# Side-chain swaps in an antibody against horse NK-lysin

The starting design was an antibody Fv, a pair of heavy-chain and light-chain variable domains, modelled against the saposin B-type domain of NK-lysin, an antimicrobial peptide from the horse (Equus caballus).

Target sequence: QGIACWSCRKILQKLEDLVGEQPNEATINEAASRVCRNLGLLRGACKKIMRTCLRLISRDILAGKKPQEVCVDIKLCKHKA

Starting design: VH: QVQLQESGPGLVKPSETLSLTCTVSGFPVSNSNLHWVRQAPGKGLEWLGVIYIDGSATYNTPFTSRLTISVDTSKNQFSLKLSSVTAADTAVYYCARQILHYLLHWGQGTLVTVSS VL: EIVLTQSPDFQSVTPKEKVTITCRASQSVDKYLHWYQQKPDQSPKLLIKHISKLQSGIPSRFSGSGSGTDFTLTINSLEAEDAATYYCQQHYSSLVTFGQGTKLEIK

Here is the predicted structure of the unmutated complex.
Amino acid sequence: QGIACWSCRKILQKLEDLVGEQPNEATINEAASRVCRNLGLLRGACKKIMRTCLRLISRDILAGKKPQEVCVDIKLCKHKA
Amino acid sequence: QVQLQESGPGLVKPSETLSLTCTVSGFPVSNSNLHWVRQAPGKGLEWLGVIYIDGSATYNTPFTSRLTISVDTSKNQFSLKLSSVTAADTAVYYCARQILHYLLHWGQGTLVTVSS
Amino acid sequence: EIVLTQSPDFQSVTPKEKVTITCRASQSVDKYLHWYQQKPDQSPKLLIKHISKLQSGIPSRFSGSGSGTDFTLTINSLEAEDAATYYCQQHYSSLVTFGQGTKLEIK
Repeated sequence: QGIACWSCRKILQKLEDLVGEQPNEATINEAASRVCRNLGLLRGACKKIMRTCLRLISRDILAGKKPQEVCVDIKLCKHKA
Repeated sequence: QVQLQESGPGLVKPSETLSLTCTVSGFPVSNSNLHWVRQAPGKGLEWLGVIYIDGSATYNTPFTSRLTISVDTSKNQFSLKLSSVTAADTAVYYCARQILHYLLHWGQGTLVTVSS
Repeated sequence: EIVLTQSPDFQSVTPKEKVTITCRASQSVDKYLHWYQQKPDQSPKLLIKHISKLQSGIPSRFSGSGSGTDFTLTINSLEAEDAATYYCQQHYSSLVTFGQGTKLEIK
């Protein structure tokens, strides 16, 4: 798994932490507006992911998918065997 | 305010089908993955299965031939049917709501006794 | 199937003492390890999620630690109300499993 996959997983883990205990469309959108803060070198990649993939990310989080699975769905990680 | 409440008969005869309903409030039943967990008297928690928001289900291995979990969105309920019960199926049955990757909201549980 | 084995099965403890409960997984569960408390005749209650994150409303004397396959729940200064059975639970696999439980009683 490459640096894009590692970066995606870190960003999605932070997103889940910000979503909190009541995940819904509104709380996910609010978390997404803040998730890229303080990410240093990952900030650019984070903003691109949130701008282009948030709809699928939101559906996957609500479906209970883990960061690795979300990152596979948005094509930044490869399937595990 | 989120609430889950199990309901159904407290007594079921051997070989019959155990049928329980979980009524949920505070959220649409279609918006969360929903689980059944049981606990035999004096024993630990045993996971039975989950129904996902897409309508598919996964059942714990010993129950795959006997267990069906289903959703009724019009009544905001989901249900459990466990066929061919024996005394080993006597337990308190809980419904639970998944948040992210853990079970946050639980019903109060309902005791089902399987007895001749 | 991922088996979670807790230790000890039972512990009789004195108030104010530190209590440690362990959970060992048969394979790595990553961060998807959670702890529940169940008091007699009550539903389980989530204490700690994702190894170490304390659930809202849970007292700070509870903490969790560990990684991969070895996890610990700690109660730093036991109170009488903490008499309960404690379960670890993994959701790394699509087949959810619980540990067998650890019962704490007050001396």

All structures and changes in binding described here were predicted, and none was measured. Residues are numbered sequentially along each chain, without an antibody numbering scheme.

The third heavy-chain binding loop, CDR-H3, reached two stretches of the target. Heavy-chain I99 rested against target E21 and P23, while heavy-chain H101 lay against target E16 and K66 and hydrogen-bonded to E16 and the backbone of G64. Heavy-chain I53 touched target A63, whose backbone formed a hydrogen bond with heavy-chain N33.

Target E21 made a salt bridge with light-chain K49 and hydrogen bonds with light-chain Q55 and S56. Target K66 lay against light-chain Y32 and hydrogen-bonded to the backbone of light-chain H91.

Each mutant was made from and compared with the baseline, meaning the best design up to that point.

## Heavy-chain H101Y

In the heavy-chain H101Y mutant, predicted recognition of the target was far poorer. The CDR-H3 histidine had fitted against target E16 and K66 while hydrogen-bonding to E16 and G64. With tyrosine, the complex could not be modelled reliably. The larger ring may have been unable to reproduce that geometry.

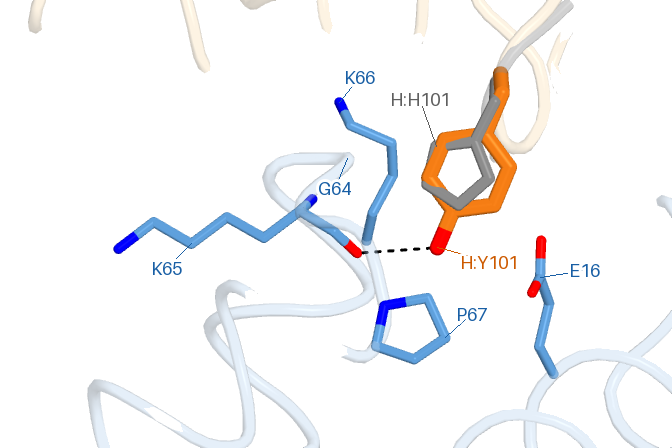
Heavy-chain H101Y, with the old side chain in gray, the new one in orange, and target E16, G64, K65, K66 and P67 in blue. Dashes in these pictures mark polar contacts in a single prediction; the text goes by what most predictions agree on, which may be fewer bonds.

## Light-chain K49H

Computed affinity following light-chain K49H turned out lower. This framework lysine had formed a salt bridge with target E21, which histidine only grazed. Histidine is shorter and mostly uncharged at neutral pH, so it probably made a poor partner for the carboxylate. A new hydrogen bond from light-chain Y92 to the backbone of target A81 did not compensate.

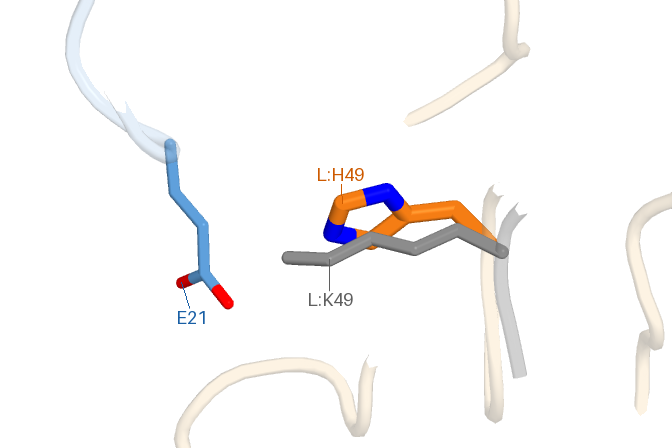
Light-chain K49H beside target E21.

## Heavy-chain H101K

Versus the baseline, heavy-chain H101K was predicted to be a much weaker binder. No dependable binding arrangement emerged to replace histidine's contacts with target E16, G64 and K66. Lysine might seem a natural partner for E16, but it lacks the flat ring and could bring a positive charge close to K66.

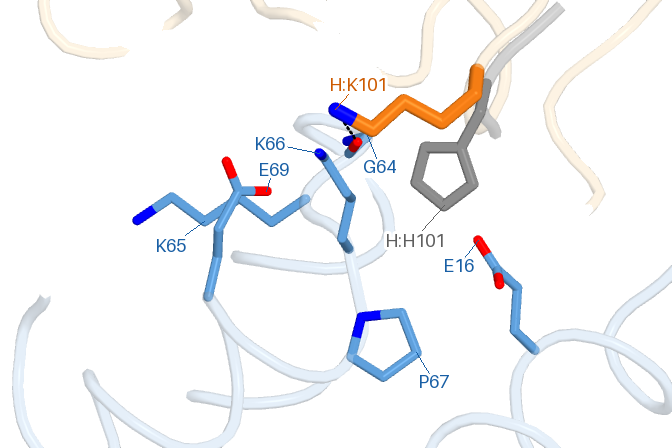
Heavy-chain H101K with target E16, G64, K65, K66, P67 and E69.

## Light-chain K53N

With light-chain K53N, modelled recognition was essentially intact. The CDR-L2 lysine had only brushed target D17, and asparagine made no lasting contact, so there was apparently little to lose. Heavy-chain L100 gained contact with target E16, and the light-chain Y92 backbone bonded to target K66. The starting design remained the baseline.

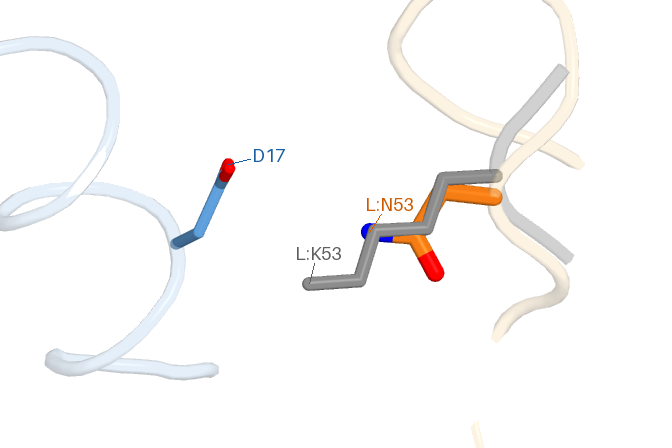
Light-chain K53N with target D17.

## Heavy-chain I99V

Predicted affinity after heavy-chain I99V came out slightly higher. Isoleucine in this CDR-H3 position had touched target E21 and P23, and valine, one carbon smaller, kept the P23 contact. A compact branched side chain may have fitted more comfortably beside the proline ring, though the contacts did not establish that. This mutant became the baseline.

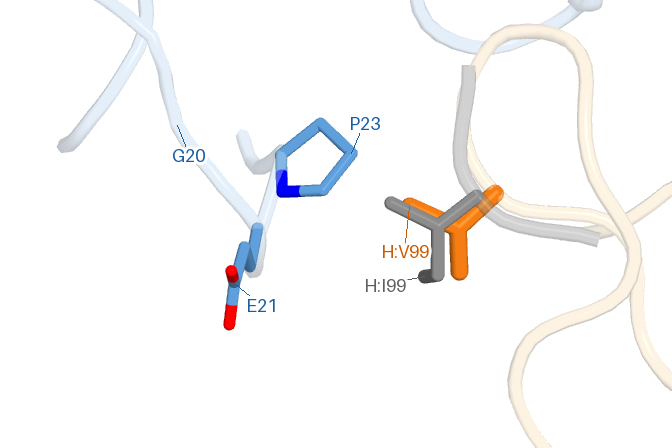
Heavy-chain I99V with target G20, E21 and P23.

## Heavy-chain Y102N

Against the new baseline, heavy-chain Y102N was expected to bind about equally well. The CDR-H3 tyrosine had skimmed target G20 and E21, whereas asparagine had no steady partner. Elsewhere, heavy-chain I53 met target L62 and light-chain K31 met target Q13. Light-chain K53 lost the salt bridge to target D17 that it had in this baseline, and light-chain S56 lost its backbone bond to target E21. The ring seemed dispensable, but the swap was not kept.

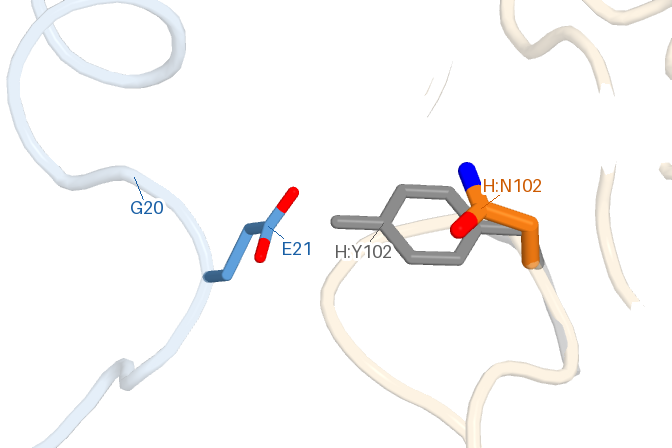
Heavy-chain Y102N with target G20 and E21.

## Light-chain K53R

In the light-chain K53R mutant, computed recognition stayed about the same. Arginine preserved lysine's salt bridge with target D17, and also lay against that residue and bonded to its backbone. Light-chain K31 and Y92 gained hydrogen bonds to target Q13 and K80, respectively. The added contacts brought no evident advantage, and the baseline stood.

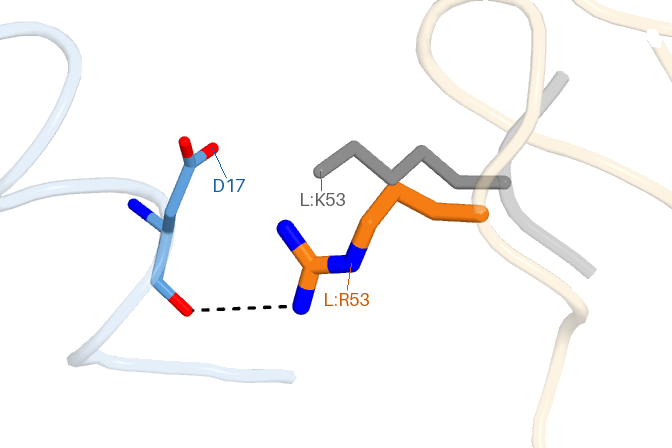
Light-chain K53R beside target D17.

## Heavy-chain L100R

Modelled affinity following heavy-chain L100R was far lower. The CDR-H3 leucine had rested on target P23, and with arginine the antibody could not be placed with confidence. A long, charged side chain was plausibly a poor substitute against the nonpolar proline ring.

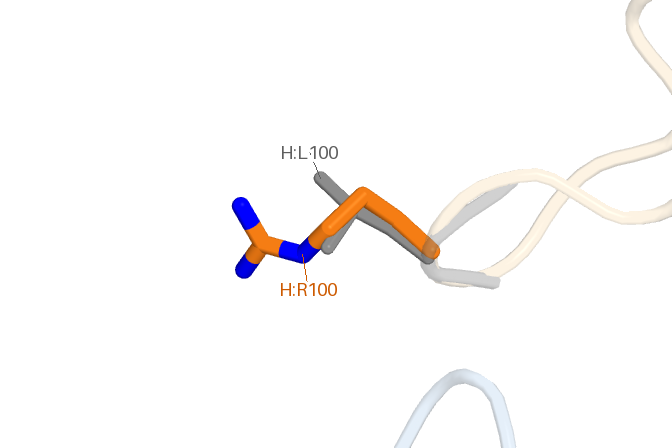
Heavy-chain L100R, with the old binder laid onto the new pose and no target residue within drawing range.

## Light-chain K49N

Compared with the baseline, light-chain K49N was the weaker binder in the prediction. Lysine had lain along target E21 and paired with its charge, while the short, neutral asparagine held no contact. Heavy-chain H101 also stopped packing against target E16, and light-chain S56 lost its backbone bond to E21. As with histidine here, missing reach and charge were the likely cause.

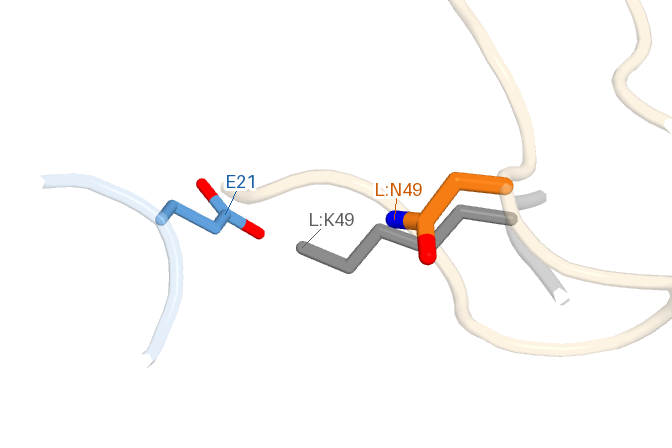
Light-chain K49N with target E21.

## Light-chain K53Q

With light-chain K53Q, predicted recognition was slightly better. Glutamine gave up lysine's salt bridge and only brushed target D17, while heavy-chain I53 gained contact with target L62. Alongside the asparagine and arginine mutants, this suggested that the position did not need a positive charge, although the source of the small gain was unclear. The swap joined heavy-chain I99V in the baseline.

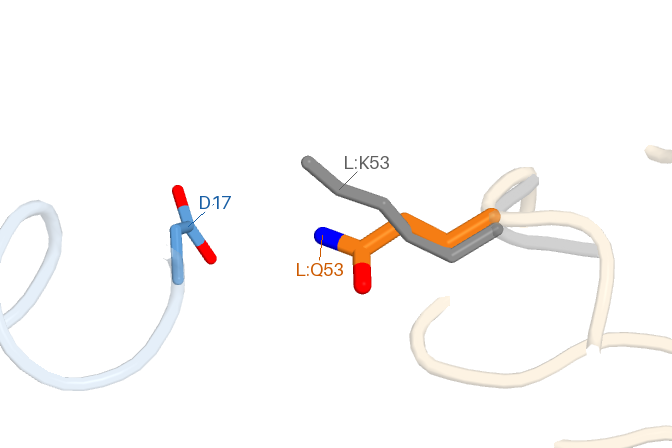
Light-chain K53Q with target D17.

## Light-chain H91E

Computed affinity after light-chain H91E turned out much lower. This CDR-L3 position kept its backbone hydrogen bond to target K66, and glutamate added a salt bridge to the same lysine. Heavy-chain I53 lost contact with target L62, but the contacts hardly explained so large a drop. One possibility was that stripping water from the carboxylate cost more than the salt bridge returned.

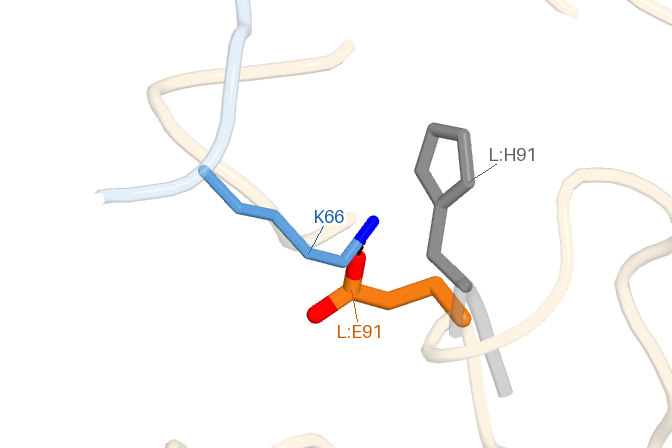
Light-chain H91E beside target K66.

## Heavy-chain H101S

Versus the baseline, heavy-chain H101S was expected to bind far more weakly. Histidine had engaged target E16, G64 and K66, and the serine mutant gave no trustworthy model of the complex. Since a small replacement fared badly too, crowding alone could not explain this position. Serine probably lacked the reach and packing surface of the ring.

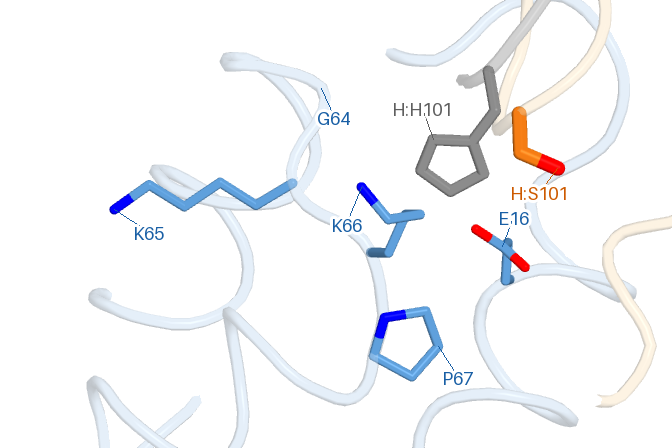
Heavy-chain H101S with target E16, G64, K65, K66 and P67.

## Light-chain S56H

In the light-chain S56H mutant, modelled recognition was largely intact. The CDR-L2 serine had hydrogen-bonded to target E21 through both backbone and side chain, whereas histidine scarcely reached it. Heavy-chain I53 also left target L62. The serine's bonds apparently added little, perhaps because water could replace them. The baseline kept serine.

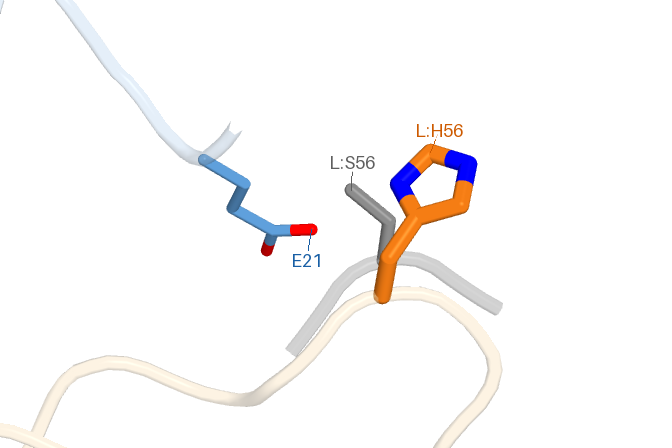
Light-chain S56H with target E21.

## Heavy-chain H101Y on the updated baseline

Predicted affinity following heavy-chain H101Y was again far lower. Histidine's contacts with target E16, G64 and K66 once more gave way to an uncertain placement of the antibody. The presence of heavy-chain I99V and light-chain K53Q had not made tyrosine acceptable.

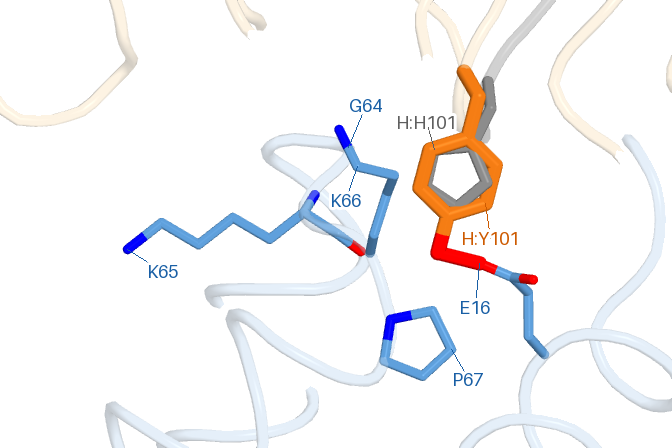
Heavy-chain H101Y with target E16, G64, K65, K66 and P67.

## Light-chain K31I

Relative to the baseline, light-chain K31I was predicted to be the stronger binder. The CDR-L1 lysine had no consistent partner, isoleucine only grazed target Q13, and heavy-chain I53 lost contact with target L62. These contacts did not explain the gain. Removing an unpaired positive charge near a target rich in lysine and arginine may have helped. The swap was carried forward.

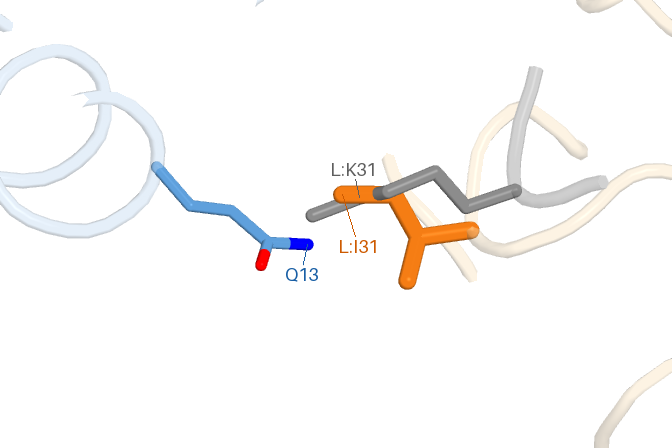
Light-chain K31I with target Q13.

## Heavy-chain N31S

With heavy-chain N31S, computed recognition was a little better. Both asparagine and serine made only glancing contact with target L62 from this CDR-H1 position, so the contacts offered no clear reason to prefer the smaller side chain. This mutant became the baseline.

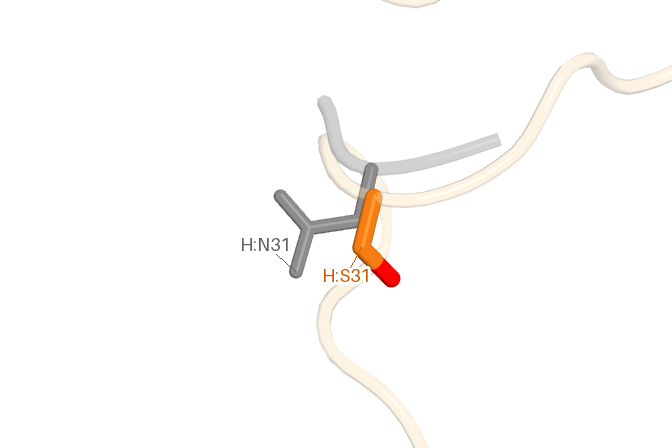
Heavy-chain N31S, with no target residue near enough to be drawn.

## Heavy-chain L34N

Expected affinity after heavy-chain L34N was about unchanged. Neither side chain made steady contact with the target from this CDR-H1 position, which may explain why such different chemistry was tolerated. The light-chain Y92 backbone gained a hydrogen bond to target K66, but the swap was not retained.

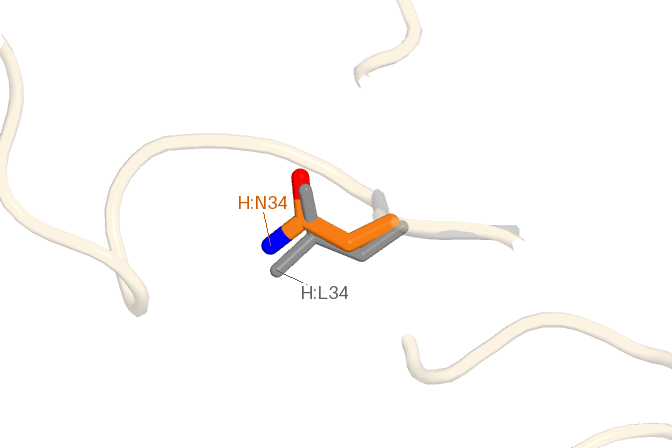
Heavy-chain L34N, with no target residue within drawing range.

## Light-chain K49S

Versus the baseline, light-chain K49S was a much weaker binder in the model. Serine lost the salt bridge to target E21 and found no other partner. Heavy-chain I53 and L100 came away from target A63 and P23, respectively, although heavy-chain H101 regained a bond to the target G64 backbone and heavy-chain L104 met E21. The shifts suggested that the lysine helped to position the wider interface.

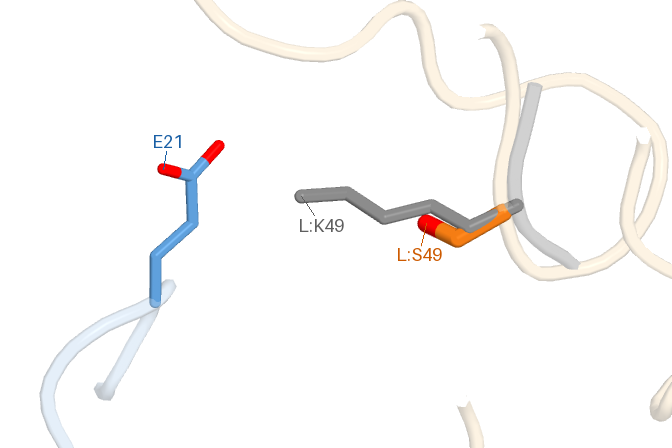
Light-chain K49S with target E21.

## Heavy-chain L100K

In the heavy-chain L100K mutant, predicted recognition was poorer. Lysine gave up leucine's contact with target P23, instead lying against target E16 and G20 and bonding to their backbones. Heavy-chain H101 bonded to the target G64 backbone, and heavy-chain Y102 and L104 engaged target E21. Light-chain Q53 and S56, however, lost hydrogen bonds to target D17 and E21, respectively. As with arginine, a charged side chain seemed unable to replace the nonpolar contact, and leucine stayed.

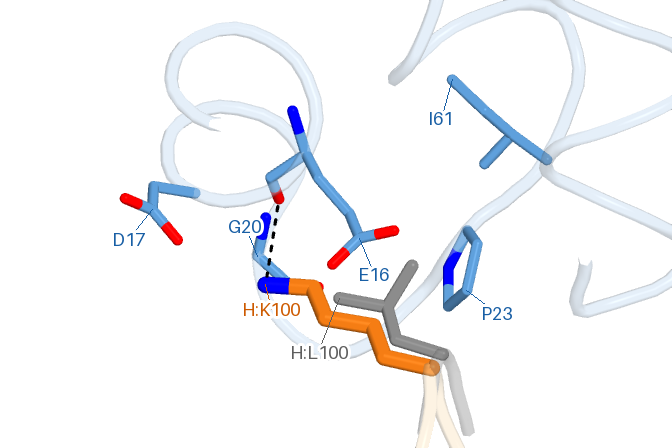
Heavy-chain L100K with target E16, D17, G20, P23 and I61.

## The final design and what the target favored

The best design overall carried heavy-chain N31S and I99V with light-chain K31I and K53Q. It was predicted to bind far better than the start, and its interface was modelled with confidence.

Final design: VH: QVQLQESGPGLVKPSETLSLTCTVSGFPVSSSNLHWVRQAPGKGLEWLGVIYIDGSATYNTPFTSRLTISVDTSKNQFSLKLSSVTAADTAVYYCARQVLHYLLHWGQGTLVTVSS VL: EIVLTQSPDFQSVTPKEKVTITCRASQSVDIYLHWYQQKPDQSPKLLIKHISQLQSGIPSRFSGSGSGTDFTLTINSLEAEDAATYYCQQHYSSLVTFGQGTKLEIK

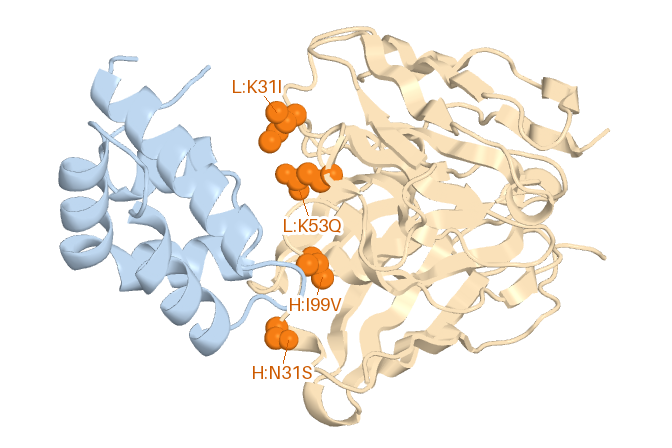
The whole final complex, with the target in pale blue, the binder in pale orange and the side chains that differ from the start as orange spheres.

In this complex, heavy-chain V99 touched target E21 and P23, and light-chain Q53 hydrogen-bonded to target D17. As at the start, heavy-chain N33 and I53 held target A63, light-chain Q55 and S56 bonded to target E21, and light-chain Y32 and H91 met target K66.

The predictions favored an interface carried by histidine at heavy-chain 101 against target E16 and K66, a long, positive lysine at light-chain 49 for target E21, and nonpolar leucine at heavy-chain 100 on target P23. Around these, they preferred isoleucine to lysine at light-chain 31 and, more mildly, valine at heavy-chain 99, serine at heavy-chain 31 and glutamine at light-chain 53.

They argued against tyrosine, lysine or serine at heavy-chain 101, shorter neutral residues at light-chain 49, positive charge at heavy-chain 100, and glutamate in place of histidine at light-chain 91, even where such a swap offered a new hydrogen bond or salt bridge.